# Designing a minibinder for a Mycobacterium ATP-binding protein

The target is an ATP-binding protein from Mycobacterium, possibly one domain of it: MTAVSHSHTPTTSLRRVGLADPLTAAGLRHDLGYWLQRVVTPPISATRYADILCSVNEALANCAEHAYDKQPVPGAITLQATYDADRHTVRVCVADHGAWRPPVSDGDDLRGRGLALMQALADRCTVERHPEGTMICLDYDTSPD

The starting binder has 63 residues: SNMQRKRNRELIEKAVRGVLLQFGPLTREEVEKEVKEILKKIGRLEEMSEEDIKEITDRVMSQ

This is the structural model for those sequences.
Amino acid sequence: MTAVSHSHTPTTSLRRVGLADPLTAAGLRHDLGYWLQRVVTPPISATRYADILCSVNEALANCAEHAYDKQPVPGAITLQATYDADRHTVRVCVADHGAWRPPVSDGDDLRGRGLALMQALADRCTVERHPEGTMICLDYDTSPD
Amino acid sequence: SNMQRKRNRELIEKAVRGVLLQFGPLTREEVEKEVKEILKKIGRLEEMSEEDIKEITDRVMSQ
């Protein structure tokens, strides 16, 4: 909780920064899971919870692999999540600040199906690639119905 | 249940559309293969009807 803990807005947020390595990515994913369980009301279904964590795990892995490929030392990953109770929406954005390189053919197509998986599990998936890093944002409807 | 089958079919359709977006033009067989790989990776393949995967792939690709 930050300085906005005295806010009257219904929006709750989580922000975490760590190095782009697999152990840190696992920690960020666990922090997100814990936050979702404490914050989202009424509780999200087990299926929706699993979908969120699985798709965010793909986003985290993408950022970690991207940063490793471009640098001998991993850069930072920022995970930001917001919950809008009035709209029943969770948004999770994962960003890195590693040196980005253009794809050789159609990009990160080696053996991954990460984009298709994220699009299957999230209600909306956006990917922004810039010279200063990549940002993936995933939206989920958490309505009880 | 009917609700679970509806959610499963929605997931399949989103996977088909995601595969087409990520990989571009594929044959129906290639799309089905990629969709099954996604469902396998997320641990949901055994819950899915093979006939639903085929039907939804055919429908989406015919649009």

All structures and binding outcomes here are computed predictions, not assay results.

## Salt bridges and the binder's first helix

Which better describes the binder mutant K41E/R44M: stronger or weaker than the incumbent, the best design so far? Far weaker, by prediction. K41, in the binder's second helix, forms a salt bridge with target E58 and rests on L117, while loop residue R44 grazes target T47 and D51. The mutant has no reliable pose. Placing a glutamate opposite E58 plausibly turns attraction into repulsion.

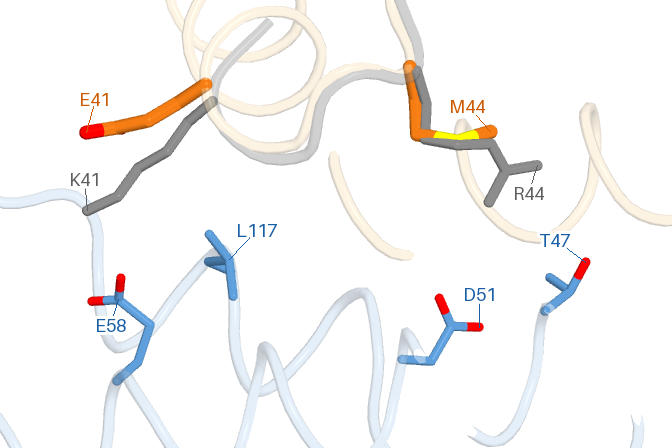
K41E/R44M laid onto the earlier pose near T47, D51, E58 and L117, with old side chains gray, new ones orange and target residues blue. The close-ups each come from a single predicted structure, whose polar contacts are dashed; only those that persist from model to model count as bonds in the text.

Should I prioritize K14Q/Q22S/E34R? No, predicted binding falls steeply. Binder K14 pairs with target D123 and hydrogen-bonds to the backbone of A120 and A122. Binder Q22 bonds to the backbone of target G112 and A116, and binder E34 pairs with target R113. The mutant's placement is uncertain, but it gives up two charge pairs and would set an arginine against R113.

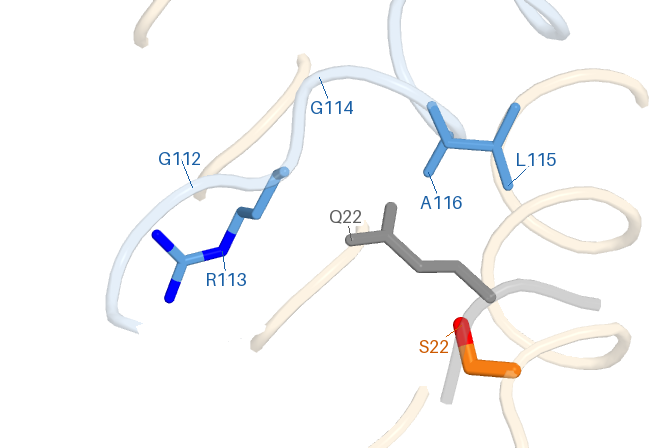
Q22S laid onto the earlier pose, beside target residues G112 to A116.

Is G18L/K41N a stronger or weaker binder than the incumbent? It is predicted to be much weaker. Binder G18, in the first helix, only brushes target A116 and Q119. Leucine may be too large there, and asparagine cannot replace K41's salt bridge. With no dependable pose, neither explanation can be singled out.

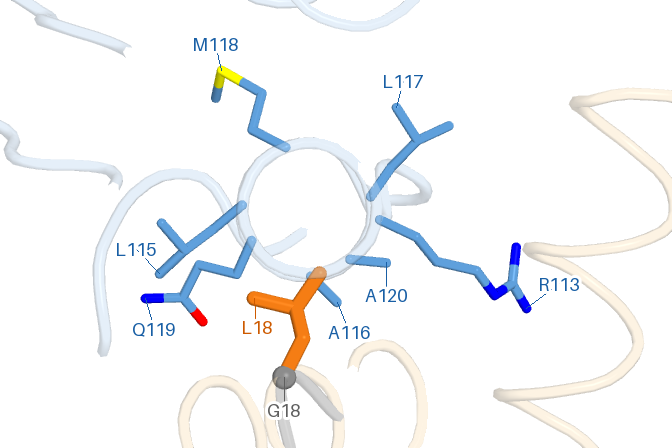
G18L laid onto the earlier pose, near target R113 and L115 to A120.

## Packing against the target helix around A116

Which describes G18A/I42V, a stronger binder or a weaker one? A stronger one in the model, and it becomes the incumbent. Binder A18 now nestles against target A116, Q119 and A120, while V42 keeps the isoleucine's contacts with target C54, L117 and L121. Binder F23 gains contact with G112, although L11 eases off A120 and Q22 loses its backbone hydrogen bonds. Alanine's methyl group may fill a small gap and steady the helix, but the gain belongs to the pair.

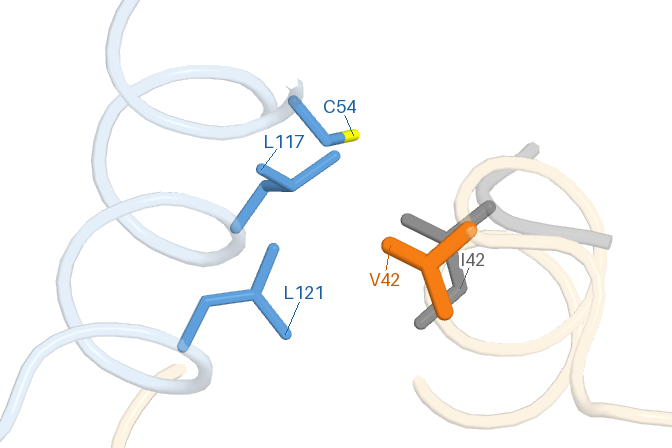
I42V beside target C54, L117 and L121.

Does Q22V/R28K/K41R deserve priority? No, computed binding drops sharply. Binder V22 keeps the contacts with target L115 and A116 and adds G112. R41 retains the E58 salt bridge, and position 28 has no lasting target contact either way. Binder K14 loses a hydrogen bond to target A122, but these small changes do not explain so large a fall.

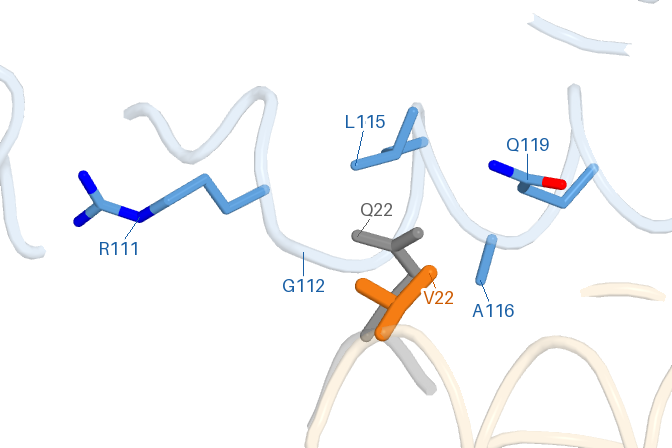
Q22V among target R111, G112, L115, A116 and Q119.

Is Q22E/F23K/I38L stronger or weaker than the incumbent? Far weaker, the prediction says, with no trustworthy pose. Binder Q22 lies on target L115 and A116, F23 on G112 and R113, and I38 on A116 and L117. The mutations bring two charges to this largely nonpolar patch, one next to positive R113, and reshape the side chain at 38. Any of these could spoil the fit.

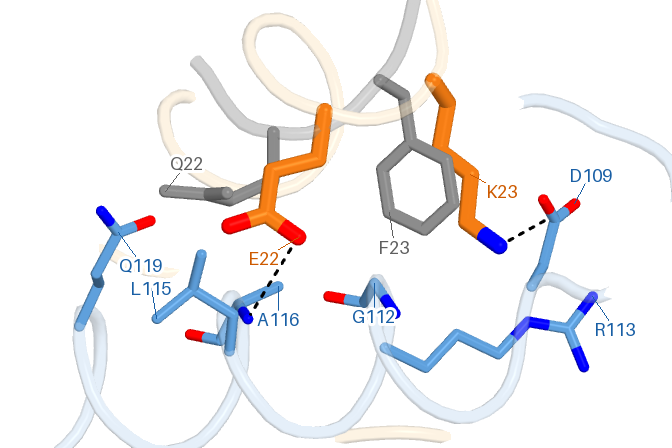
Q22E/F23K near target D109, G112, R113, L115, A116 and Q119.

Which fits A18L/F23Y/E34Y better, stronger or weaker? Weaker, by a wide predicted margin, and its position on the target is unresolved. Binder A18 already sits against target A116, Q119 and A120, so leucine may crowd them. The tyrosines alter two partners of target R113, adding a hydroxyl to F23's ring and removing E34's charge.

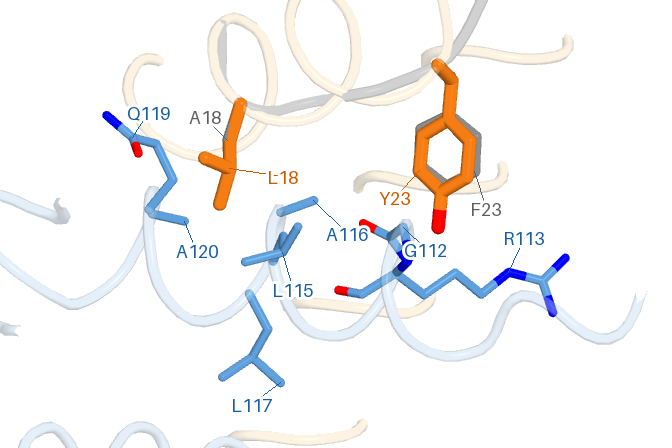
F23Y/A18L laid onto the earlier pose, near target G112, R113, A116, Q119 and A120.

## The binder's loop and the flanks of the interface

Should I put V42N/R44V forward? No, binding is expected to fall heavily. Binder V42 touches the nonpolar target residues C54, L117 and L121, and in the incumbent R44 forms a salt bridge with target D51. The mutant finds no convincing pose. Short, polar asparagine probably covers that patch poorly, and valine cannot pair with D51.

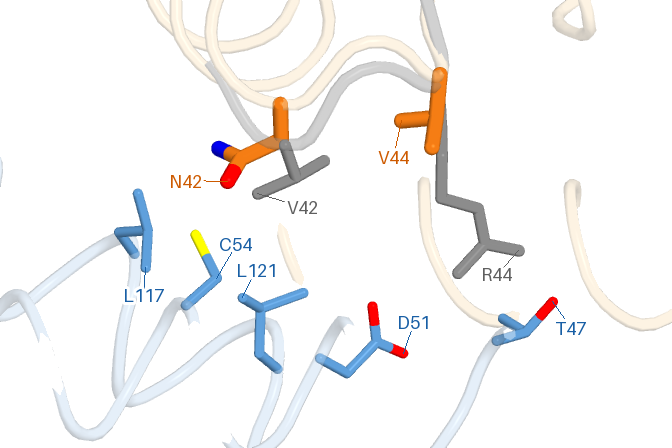
V42N/R44V laid onto the earlier pose, near target T47, D51, C54, L117 and L121.

Does F23L/R44Q bind more strongly or more weakly? Much more weakly, as modelled, and without a settled pose. Leucine lacks the flat ring that binder F23 lays against target G112 and R113, while glutamine lacks the charge that R44 offers target D51. Both losses may matter.

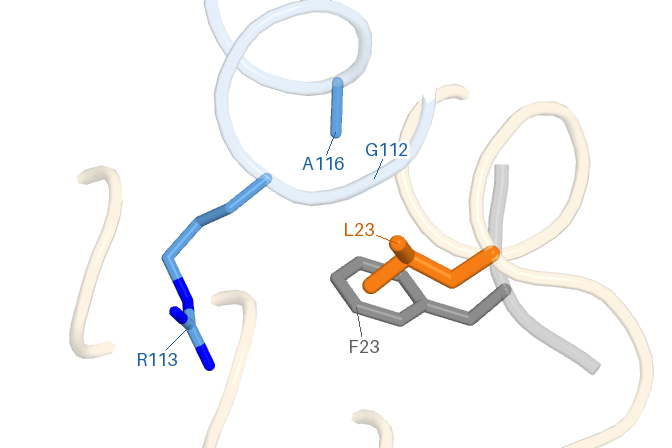
F23L beside target G112, R113 and A116.

Is R7E/L11A/L21E better described as stronger or weaker? Far weaker in the prediction. In the binder's first helix, R7 pairs with target D145, L11 skims A120 and L121, and L21 skims Q119. The mutant cannot be placed with confidence. Reversing the charge opposite D145 is a possible cause, and losing two leucines might also unsettle the binder's fold.

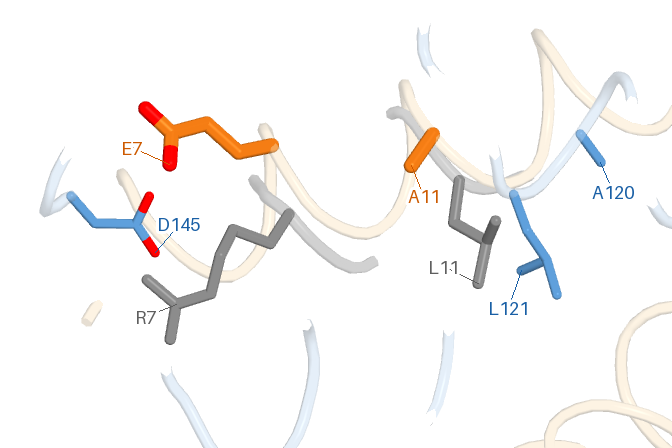
R7E/L11A laid onto the earlier pose, near target A120, L121 and D145.

Is E34L/V42F one to prioritize? No, its predicted binding is much poorer, and no clear pose emerges. Leucine removes binder E34's salt bridge with target R113. Phenylalanine keeps position 42 nonpolar, but its rigid ring may not fit where valine meets target C54, L117 and L121.

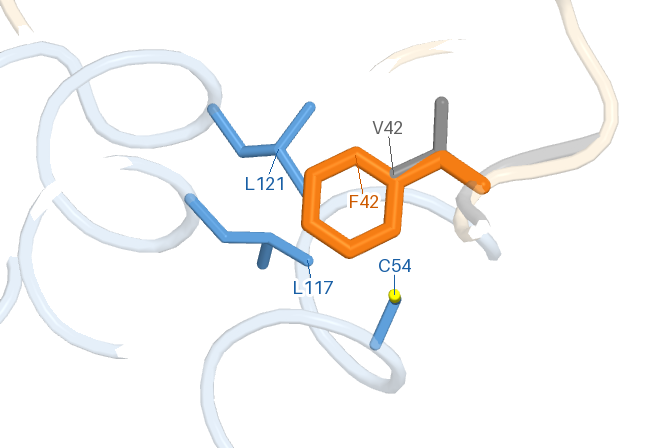
V42F laid onto the earlier pose, beside target C54, L117 and L121.

## Contacts along both binder helices

Is L21S/Q22V/M48Q stronger or weaker than the incumbent? It is predicted to be stronger, and takes over as the incumbent. Binder V22 adds target G112 to the L115 and A116 contacts that glutamine made. S21 brushes Q119 as leucine did, and binder position 48 has no persistent target contact before or after. A compact nonpolar side chain seems suited to position 22, yet Q22V also appears in the much weaker Q22V/R28K/K41R, so it guarantees nothing.

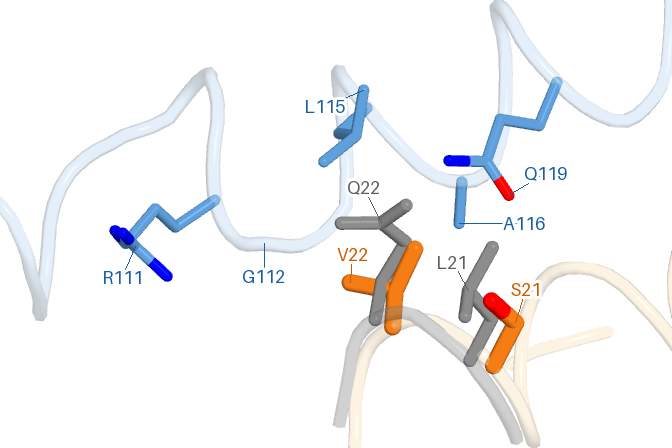
Q22V/L21S near target R111, G112, L115, A116 and Q119.

Which better describes Q4E/K41R, stronger or weaker? Neither: predicted binding is about equal, and the incumbent stays. Binder position 4 makes no regular target contact in either form. R41, like lysine, pairs with target E58 and lies on L117, which suggests that either long, positive side chain can serve. K41R is therefore no obvious culprit for the fall of Q22V/R28K/K41R.

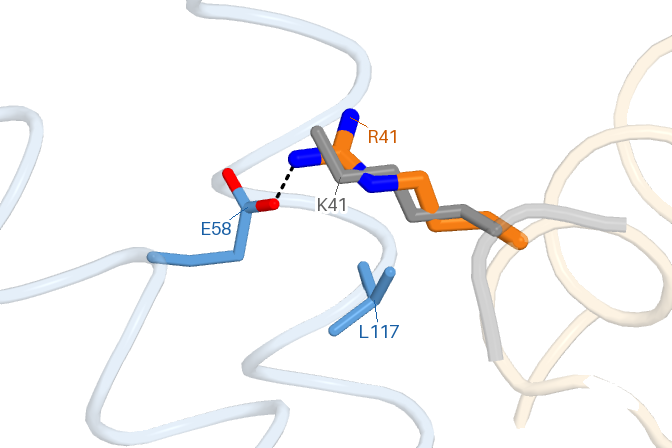
K41R beside target E58 and L117.

Should I favor K14D/I38R? No, modelled binding falls a long way, and the pose becomes uncertain. Binder K14 rests on target A120 and pairs with D123, which aspartate would be expected to repel. Binder I38 covers target A116 and L117, where arginine would probably have to bury a charge.

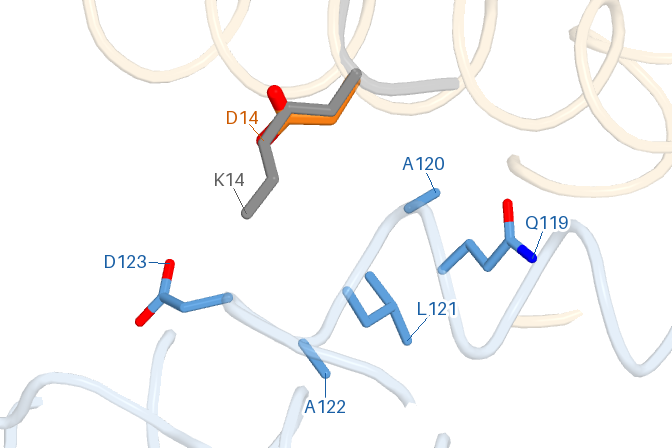
K14D laid onto the earlier pose, beside target Q119 to D123.

Does K14R/V42R come out stronger or weaker? Stronger by prediction, making it the new incumbent. Binder R14 keeps the salt bridge with target D123 and trades packing on A120 for hydrogen bonds to the backbone of A120 and A122, despite lying near the target's positive R48. Binder R42 still touches target C54 and L121, leaves L117, and reaches A50, D51 and the backbone of T47. It forms a salt bridge with D51 as binder R44 loses its own, and binder I38 gains contact with A120.

Arginine may suit position 42 because its flexible carbon chain covers nonpolar surface while its charged tip reaches polar partners. Neither mutation is tested alone, so the credit is shared.

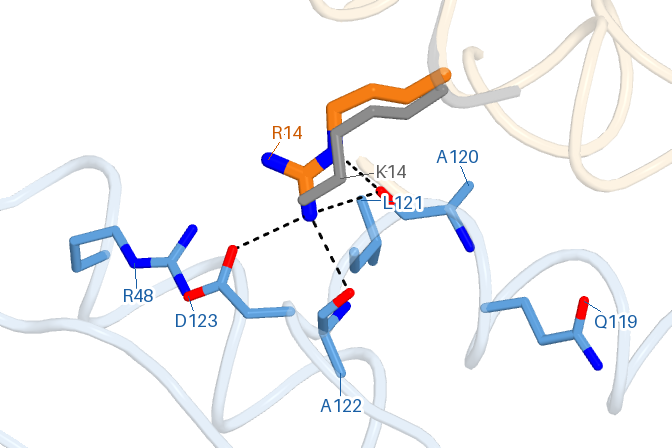
K14R near target R48 and Q119 to D123.

Which label suits R14P/A18M, stronger or weaker? Far weaker, as computed, with no credible pose. Proline cannot make binder R14's bonds to target A120, A122 and D123, and it tends to disrupt helices. Methionine may overfill the spot where binder A18 meets target A116, Q119 and A120.

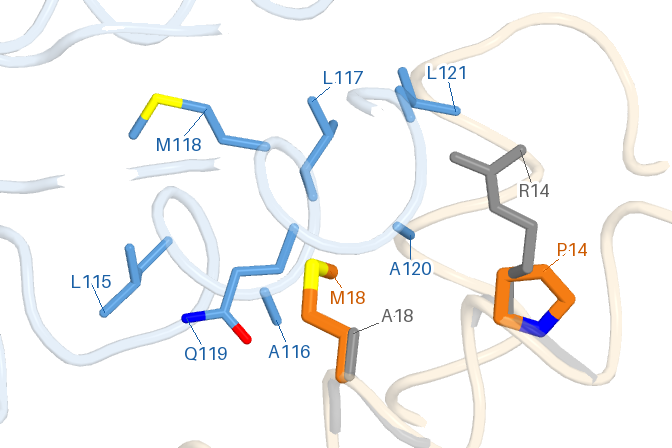
A18M/R14P laid onto the earlier pose, along target L115 to L121.

Should F23S/E37Q be a priority? No, predicted binding declines greatly. Binder F23 lies against target G112 and R113, and binder E37 also touches R113. Neither S23 nor Q37 holds a target contact, and binder I38 slips off A120. The likely cost is the lost packing around R113.

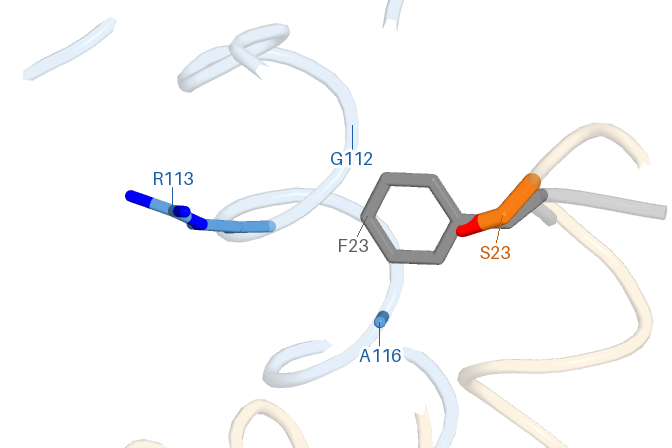
F23S near target G112, R113 and A116.

## What the target wants from a binder

Which design is best overall? The one that accumulates G18A/I42V, L21S/Q22V/M48Q and K14R/V42R. It is predicted to bind far better than the start, with a confidently modelled interface.

Its sequence is: SNMQRKRNRELIERAVRAVLSVFGPLTREEVEKEVKEILKKRGRLEEQSEEDIKEITDRVMSQ

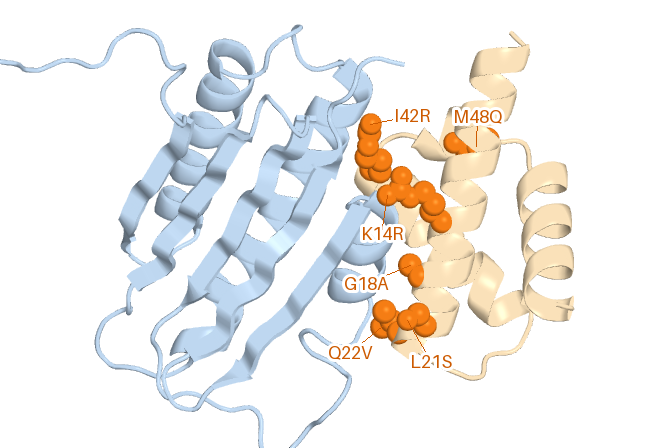
The final complex, with the target pale blue, the binder pale orange and side chains that differ from the start as orange spheres.

Which side chains do the predictions favor? Against the target helix from L115 to A120, they favor close nonpolar packing: alanine at binder position 18, valine at 22 and isoleucine at 38. Around target R113, they favor the binder's F23 ring, the E34 salt bridge and the E37 contact. The target's acidic residues call for long, positive partners: arginine at 14 for D123, lysine or arginine at 41 for E58, and arginine at 42, which pairs with D51 while covering C54 and L121.

What should be avoided? The predictions disfavor mutants with bulky residues at binder position 18, replacements for F23 or E34, or acids facing the target's acids. The same holds for proline at 14, arginine at 38, and asparagine or phenylalanine at 42. Every mutant combines several mutations, so these preferences for individual positions remain inferences.